Designing a nanobody against a Nevskia glutaredoxin family protein

A protein surface that mixes charged and hydrophobic side chains poses a chemical problem: a binder must cover the nonpolar groups while leaving the polar ones with either water or a suitable partner. The site considered here, formed mostly by loops and helices of a glutaredoxin family protein from Nevskia sp., is such a surface, and the binder is a nanobody (VHH). All structures and effects on binding are computed rather than measured, and may be mistaken.

Target sequence: MADTSALTLLSREGCGLCEEFHEAFAAACPDLLPRLTVADVDSRAGWAGRWGKVIPVLIDDHGTLLCETFFDEHRLRAALADGAGR

Starting nanobody: QVQLQESGGGLVQAGGSLRLSCAASGTTLSIRPAGWYRQAPGKERELVAGINSADSTVYADSVKSRFTISRDNAKNTVYLQMNSLKPEDTAVYYCAANLEGSGSDLYWGQGTQVTVSS

Co-folded model of the target and the binder:
Amino acid sequence: MADTSALTLLSREGCGLCEEFHEAFAAACPDLLPRLTVADVDSRAGWAGRWGKVIPVLIDDHGTLLCETFFDEHRLRAALADGAGR
Amino acid sequence: QVQLQESGGGLVQAGGSLRLSCAASGTTLSIRPAGWYRQAPGKERELVAGINSADSTVYADSVKSRFTISRDNAKNTVYLQMNSLKPEDTAVYYCAANLEGSGSDLYWGQGTQVTVSS
């Protein structure tokens, strides 16, 4: 279950930081890339209000913030370990 | 017209220090997230340091503890303090930033050369 949990990258069309984040994620975490979905931060008002000024934002399937703005593998893997409880 | 301008690059001996500056001009919009990227000849551009709008920072492992990113909102300027420089830090350094109110656009500076001699 935890290994198949969705990871969502909140993004926006034309977002240069989002492109850089995605490239860094794919290079560092090919093991996690199959779990990644890219979504438009503006598609939900709650996302846009909370994260629209700090995209890219990576969240789990519970909406928990995993990593934001700049890709940080250490922070991401620590957050995933905490969230999974293992 | 909005421009980011890097300064502070140059030639320095290994073990030395440089401070890079990145200032936004042609706008009253504040720099929100900003990052320093570098590209050495024949290599892909890499993030060196980033600071978001909440002042949270990130650093590449290769520069951790040696480089410090900071932001002065009053001057609308982002800095990269580079200490204990090594020849492998040689690259063109680029500032990139999103400006509050400009949507999702990422603005890039022209680049400033940093050369660290052994």

Residues are numbered sequentially along each chain, not by an antibody convention, and belong to the nanobody unless assigned to the target. Each trial is made on, and compared with, the best design so far, called the template.

1. L29F in CDR1 and S104D in CDR3 are made together on the starting design, which has no reliable pose from which to read contacts. Predicted binding is improved, and the variant becomes the template. D104 forms a salt bridge with target R12 and rests against target C15, while F29 makes no lasting contact with the target. The new charge pair is a plausible source of the gain, but the trial cannot separate it from an indirect effect of F29.

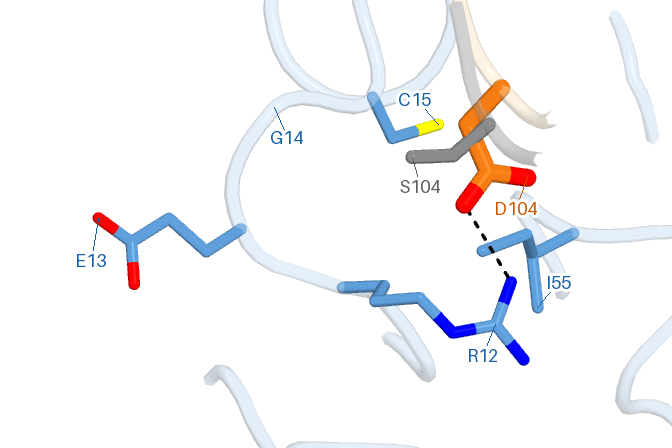
S104D beside target R12, C15 and I55, with the old side chain in gray, the new one in orange and target residues in blue. These views use one predicted model apiece and draw its polar contacts as dashes; some don't hold up in repeat predictions, and the text doesn't count them.

2. G50L puts a branched hydrophobic side chain on a CDR2 glycine that only grazes target F70. Predicted affinity decreases sharply. The model can no longer place the nanobody with confidence. Although leucine often pairs well with an aromatic ring, the glycine may be supplying the space that this ring needs.

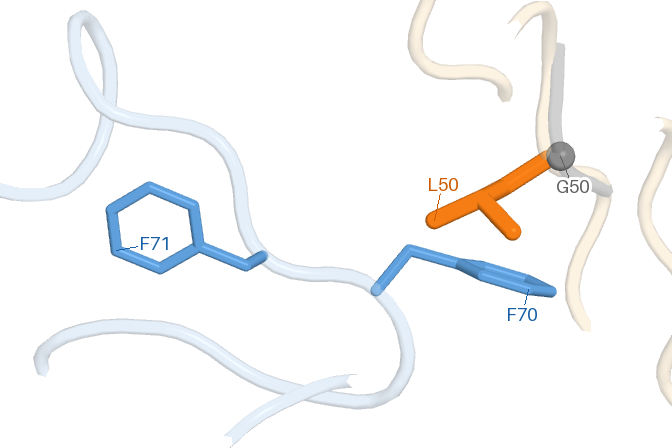
G50L, overlaid on the template's pose, near target F70 and F71.

3. G35V alters a CDR1 glycine that also lies in faint contact with target F70. By the model, the variant is much less likely to bind. No dependable pose emerges, so the cause must be inferred: even valine may crowd the ring or disturb the nanobody's own packing.

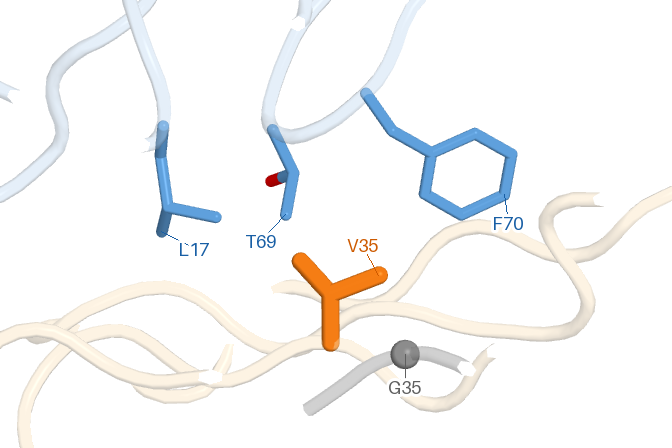
G35V with target L17, T69 and F70.

4. G35Y places an aromatic ring at the same position, where glycine just reaches target F70. Predicted binding is greatly reduced, and the complex has no settled arrangement. Stacking between rings takes room, which is probably unavailable here.

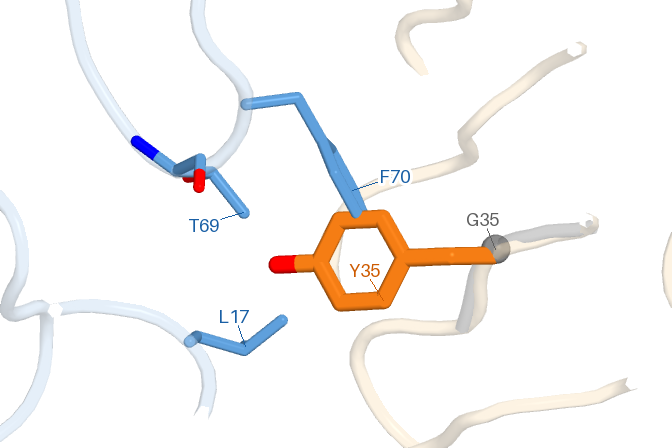
G35Y, superimposed on the template's pose, beside target L17, T69 and F70.

5. G35D exchanges that glycine, at the edge of target F70, for a short acidic residue. This variant underperforms badly in silico and has no trustworthy pose. Burying a carboxylate would be costly, but similar results for aliphatic, aromatic and charged residues suggest that the shared difficulty is the loss of glycine itself.

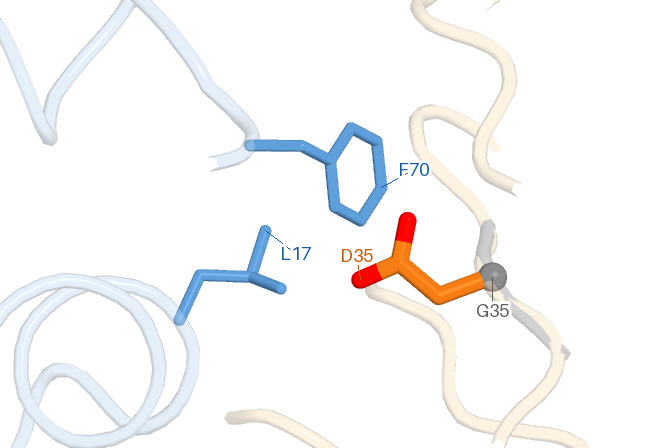
G35D, laid onto the template's pose, with target L17 and F70.

6. S56K and D104F are combined. In the template, S56 of CDR2 brushes target R75, while D104 pairs with target R12 and lies against target C15. Predicted affinity is far lower, and the binding mode becomes uncertain. Phenylalanine cannot keep the salt bridge, and lysine may be repelled by target R75; either or both could be responsible.

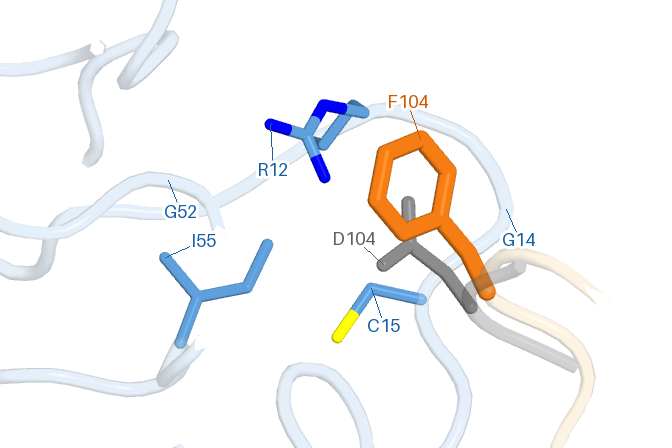
D104F, overlaid on the template's pose, near target R12, C15 and I55.

7. V58L lengthens a CDR2 side chain that sits against target F70 and D72. Predicted binding is reduced. The variant cannot be positioned reliably, so no contacts explain the result. Since both residues are hydrophobic, the compact, beta-branched shape of valine may be what matters.

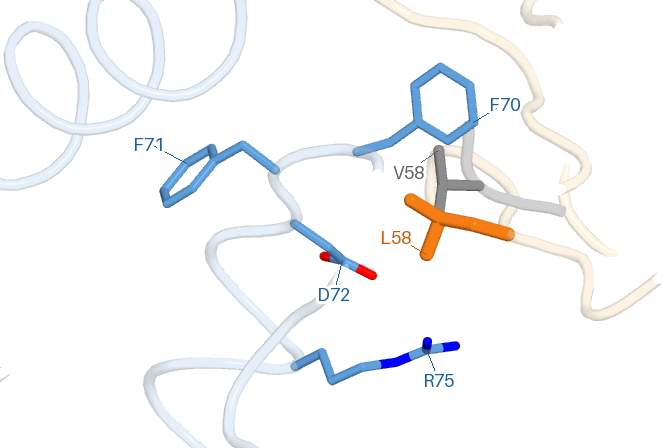
V58L among target F70, F71, D72 and R75.

8. P33A replaces a CDR1 proline that lies against target L17, T69 and F70. Predicted affinity increases greatly, and A33 is carried forward in the template. Alanine keeps only the contact with target F70, but hydrogen bonds appear elsewhere, from R32 to the backbone of target I55 and from N52 to target T69. Removing the rigid proline ring probably lets the loops settle where these polar groups can reach their partners. A residue can thus lose contacts while the interface as a whole gains.

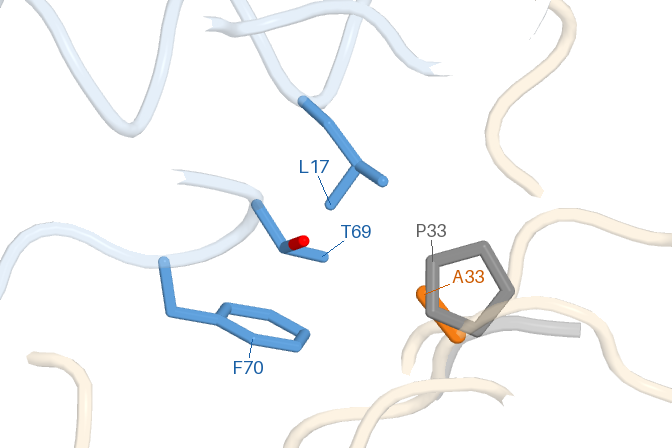
P33A beside target L17, T69 and F70.

9. S56L substitutes a larger, nonpolar residue for the serine that scarcely reaches target R75. The variant outperforms the template in silico and takes its place. L56 lies against both E68 and R75 of the target. These residues are charged at their tips but have hydrocarbon stems, and leucine likely gains by covering those stems.

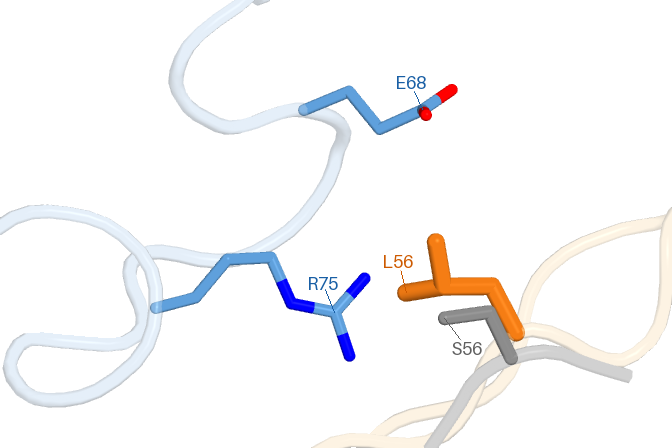
S56L with target E68 and R75.

10. N52Y changes the CDR2 asparagine that rests on target T69 and hydrogen-bonds to it. The model rates binding as much less likely and offers no convincing pose. Tyrosine can also form hydrogen bonds, but its hydroxyl lies beyond a bulky ring, presumably too far out to stand in for the short amide.

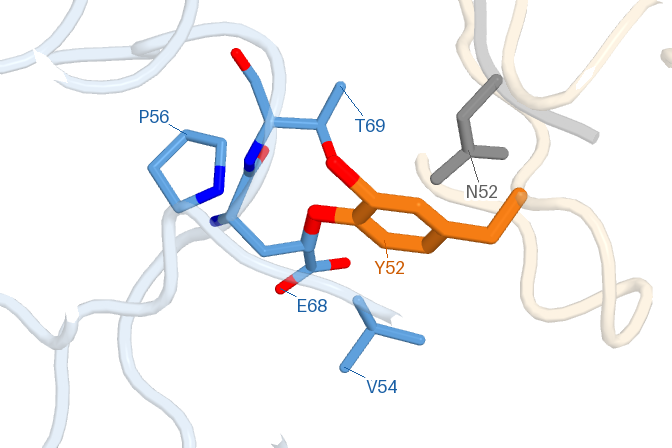
N52Y near target V54, P56, E68 and T69.

11. A33P and G50I are introduced together, at an alanine in close contact with target F70 and a glycine that skims the same residue. A large decrease in predicted affinity follows, with no well-defined complex. Proline has already compared poorly with alanine at position 33, and isoleucine resembles the leucine tried at position 50. Both may contribute, in unknown shares.

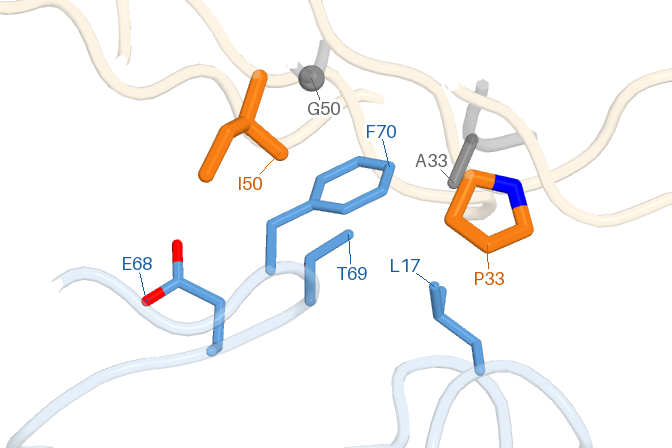
A33P and G50I with target L17, E68, T69 and F70.

12. L56D puts a carboxylate in place of the leucine lying against target E68 and R75. Predicted affinity is lower. Aspartate might in principle pair with the arginine, but in the modelled complex it sits close to the like charge of target E68. Repulsion and the loss of nonpolar packing are the likely costs.

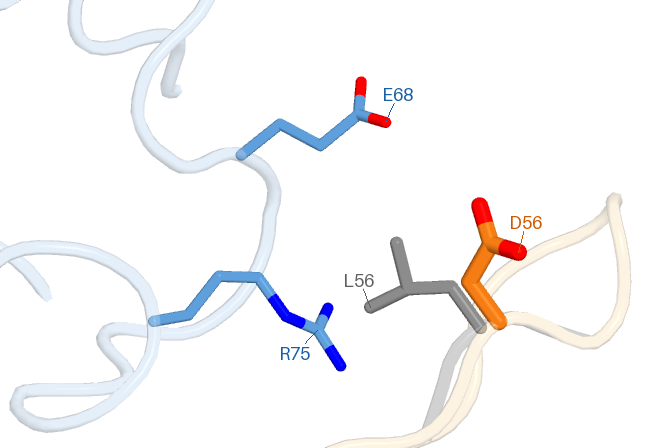
L56D beside target E68 and R75.

13. D104F is now made alone, replacing the aspartate that forms a salt bridge with target R12 and touches target C15. The variant underperforms in silico. F104 nestles against target C15, K53 and I55, and its backbone hydrogen-bonds to that of target G16. The salt bridge is gone, however, and these contacts apparently do not make up for it.

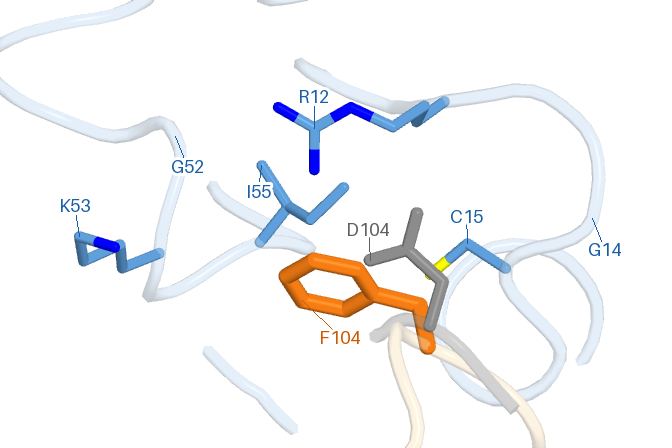
D104F among target R12, C15, K53 and I55.

14. G35E is paired with D104L, altering both a glycine that lightly touches target F70 and the aspartate that meets target R12 and C15. Predicted binding is strongly reduced, and the nanobody's placement is unresolved. Crowding at position 35 and loss of the salt bridge would each agree with earlier trials, though neither is isolated here.

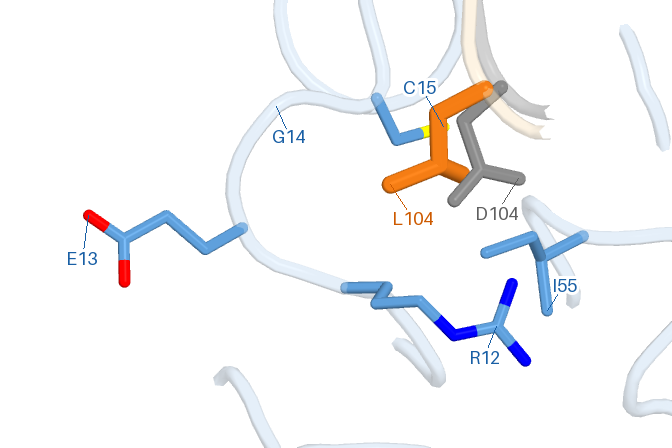
D104L, superimposed on the template's pose, near target R12, C15 and I55.

15. G50Y brings an aromatic side chain to the CDR2 glycine in marginal contact with target F70. Predicted affinity is much lower. As with leucine at this position, no credible pose is found, which supports the inference that there is little room for a bulky side chain.

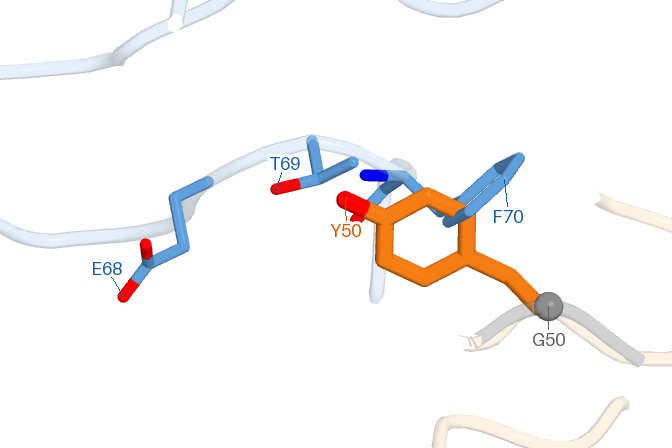
G50Y, laid onto the template's pose, with target E68, T69 and F70.

16. V58R sets a long, positively charged side chain where valine meets target F70 and D72. According to the model, the variant is less likely to bind. R58 retains both contacts and adds a hydrogen bond to the backbone of target F71, so the contacts do not explain the loss. Taken with V58L, the result suggests a preference for a short side chain, and arginine may also pay for shedding water without gaining a salt bridge.

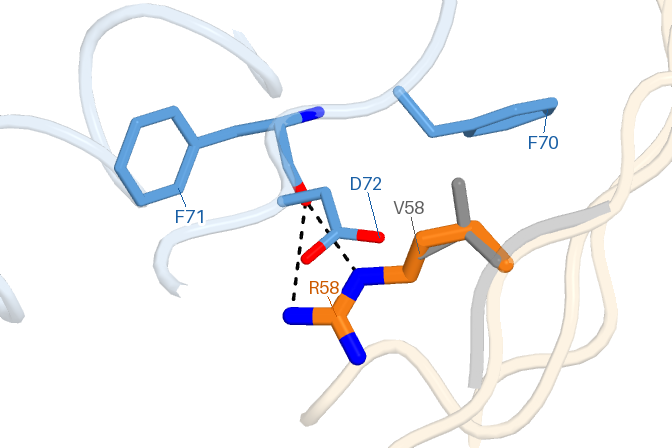
V58R beside target F70, F71 and D72.

The best design overall is the template established in trial 9, which carries L29F, P33A, S56L and S104D. Its predicted binding is greatly improved over that of the starting nanobody, and its interface is modelled with confidence.

Final nanobody: QVQLQESGGGLVQAGGSLRLSCAASGTTFSIRAAGWYRQAPGKERELVAGINSADLTVYADSVKSRFTISRDNAKNTVYLQMNSLKPEDTAVYYCAANLEGSGDDLYWGQGTQVTVSS

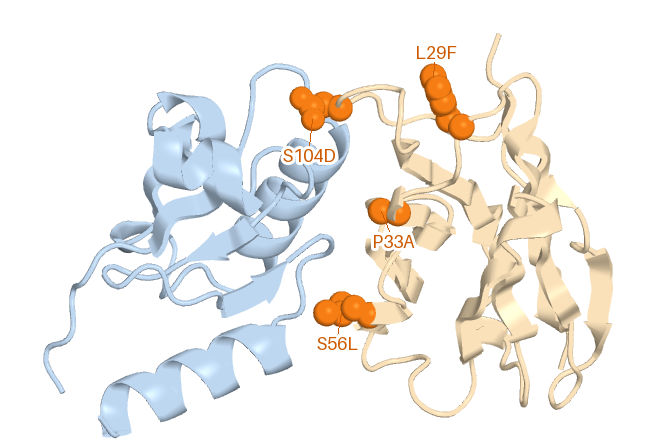
The whole final complex, with the target in pale blue, the nanobody in pale orange and the side chains that differ from the start as orange spheres.

The predictions favor a binder that surrounds target F70 while leaving it room. A33, L47 and V58 supply the nonpolar contacts, with alanine preferred to proline at position 33 and valine to leucine or arginine at position 58. Glycine is favored at positions 35 and 50, even though it makes little contact at either.

Around this center, the predictions favor well-placed polar groups: an acid at position 104 for target R12, and a short amide at position 52 for target T69. Position 56 does best with a nonpolar side chain, leucine, against target E68 and R75. Other positions contribute to the modelled interface but are untested by replacement. R32 rests on target V54 and hydrogen-bonds to the backbone of target I55, and L106 covers target G16 and L17. In the framework, R45 forms a salt bridge with target E20, which Y37 and W108 also contact, and D61 hydrogen-bonds to target H74.

The changes that the predictions disfavor are added bulk at positions 35, 50, 52 and 58, proline at position 33, a negative charge at position 56 beside target E68, and the exchange of the salt bridge to target R12 for hydrophobic contact.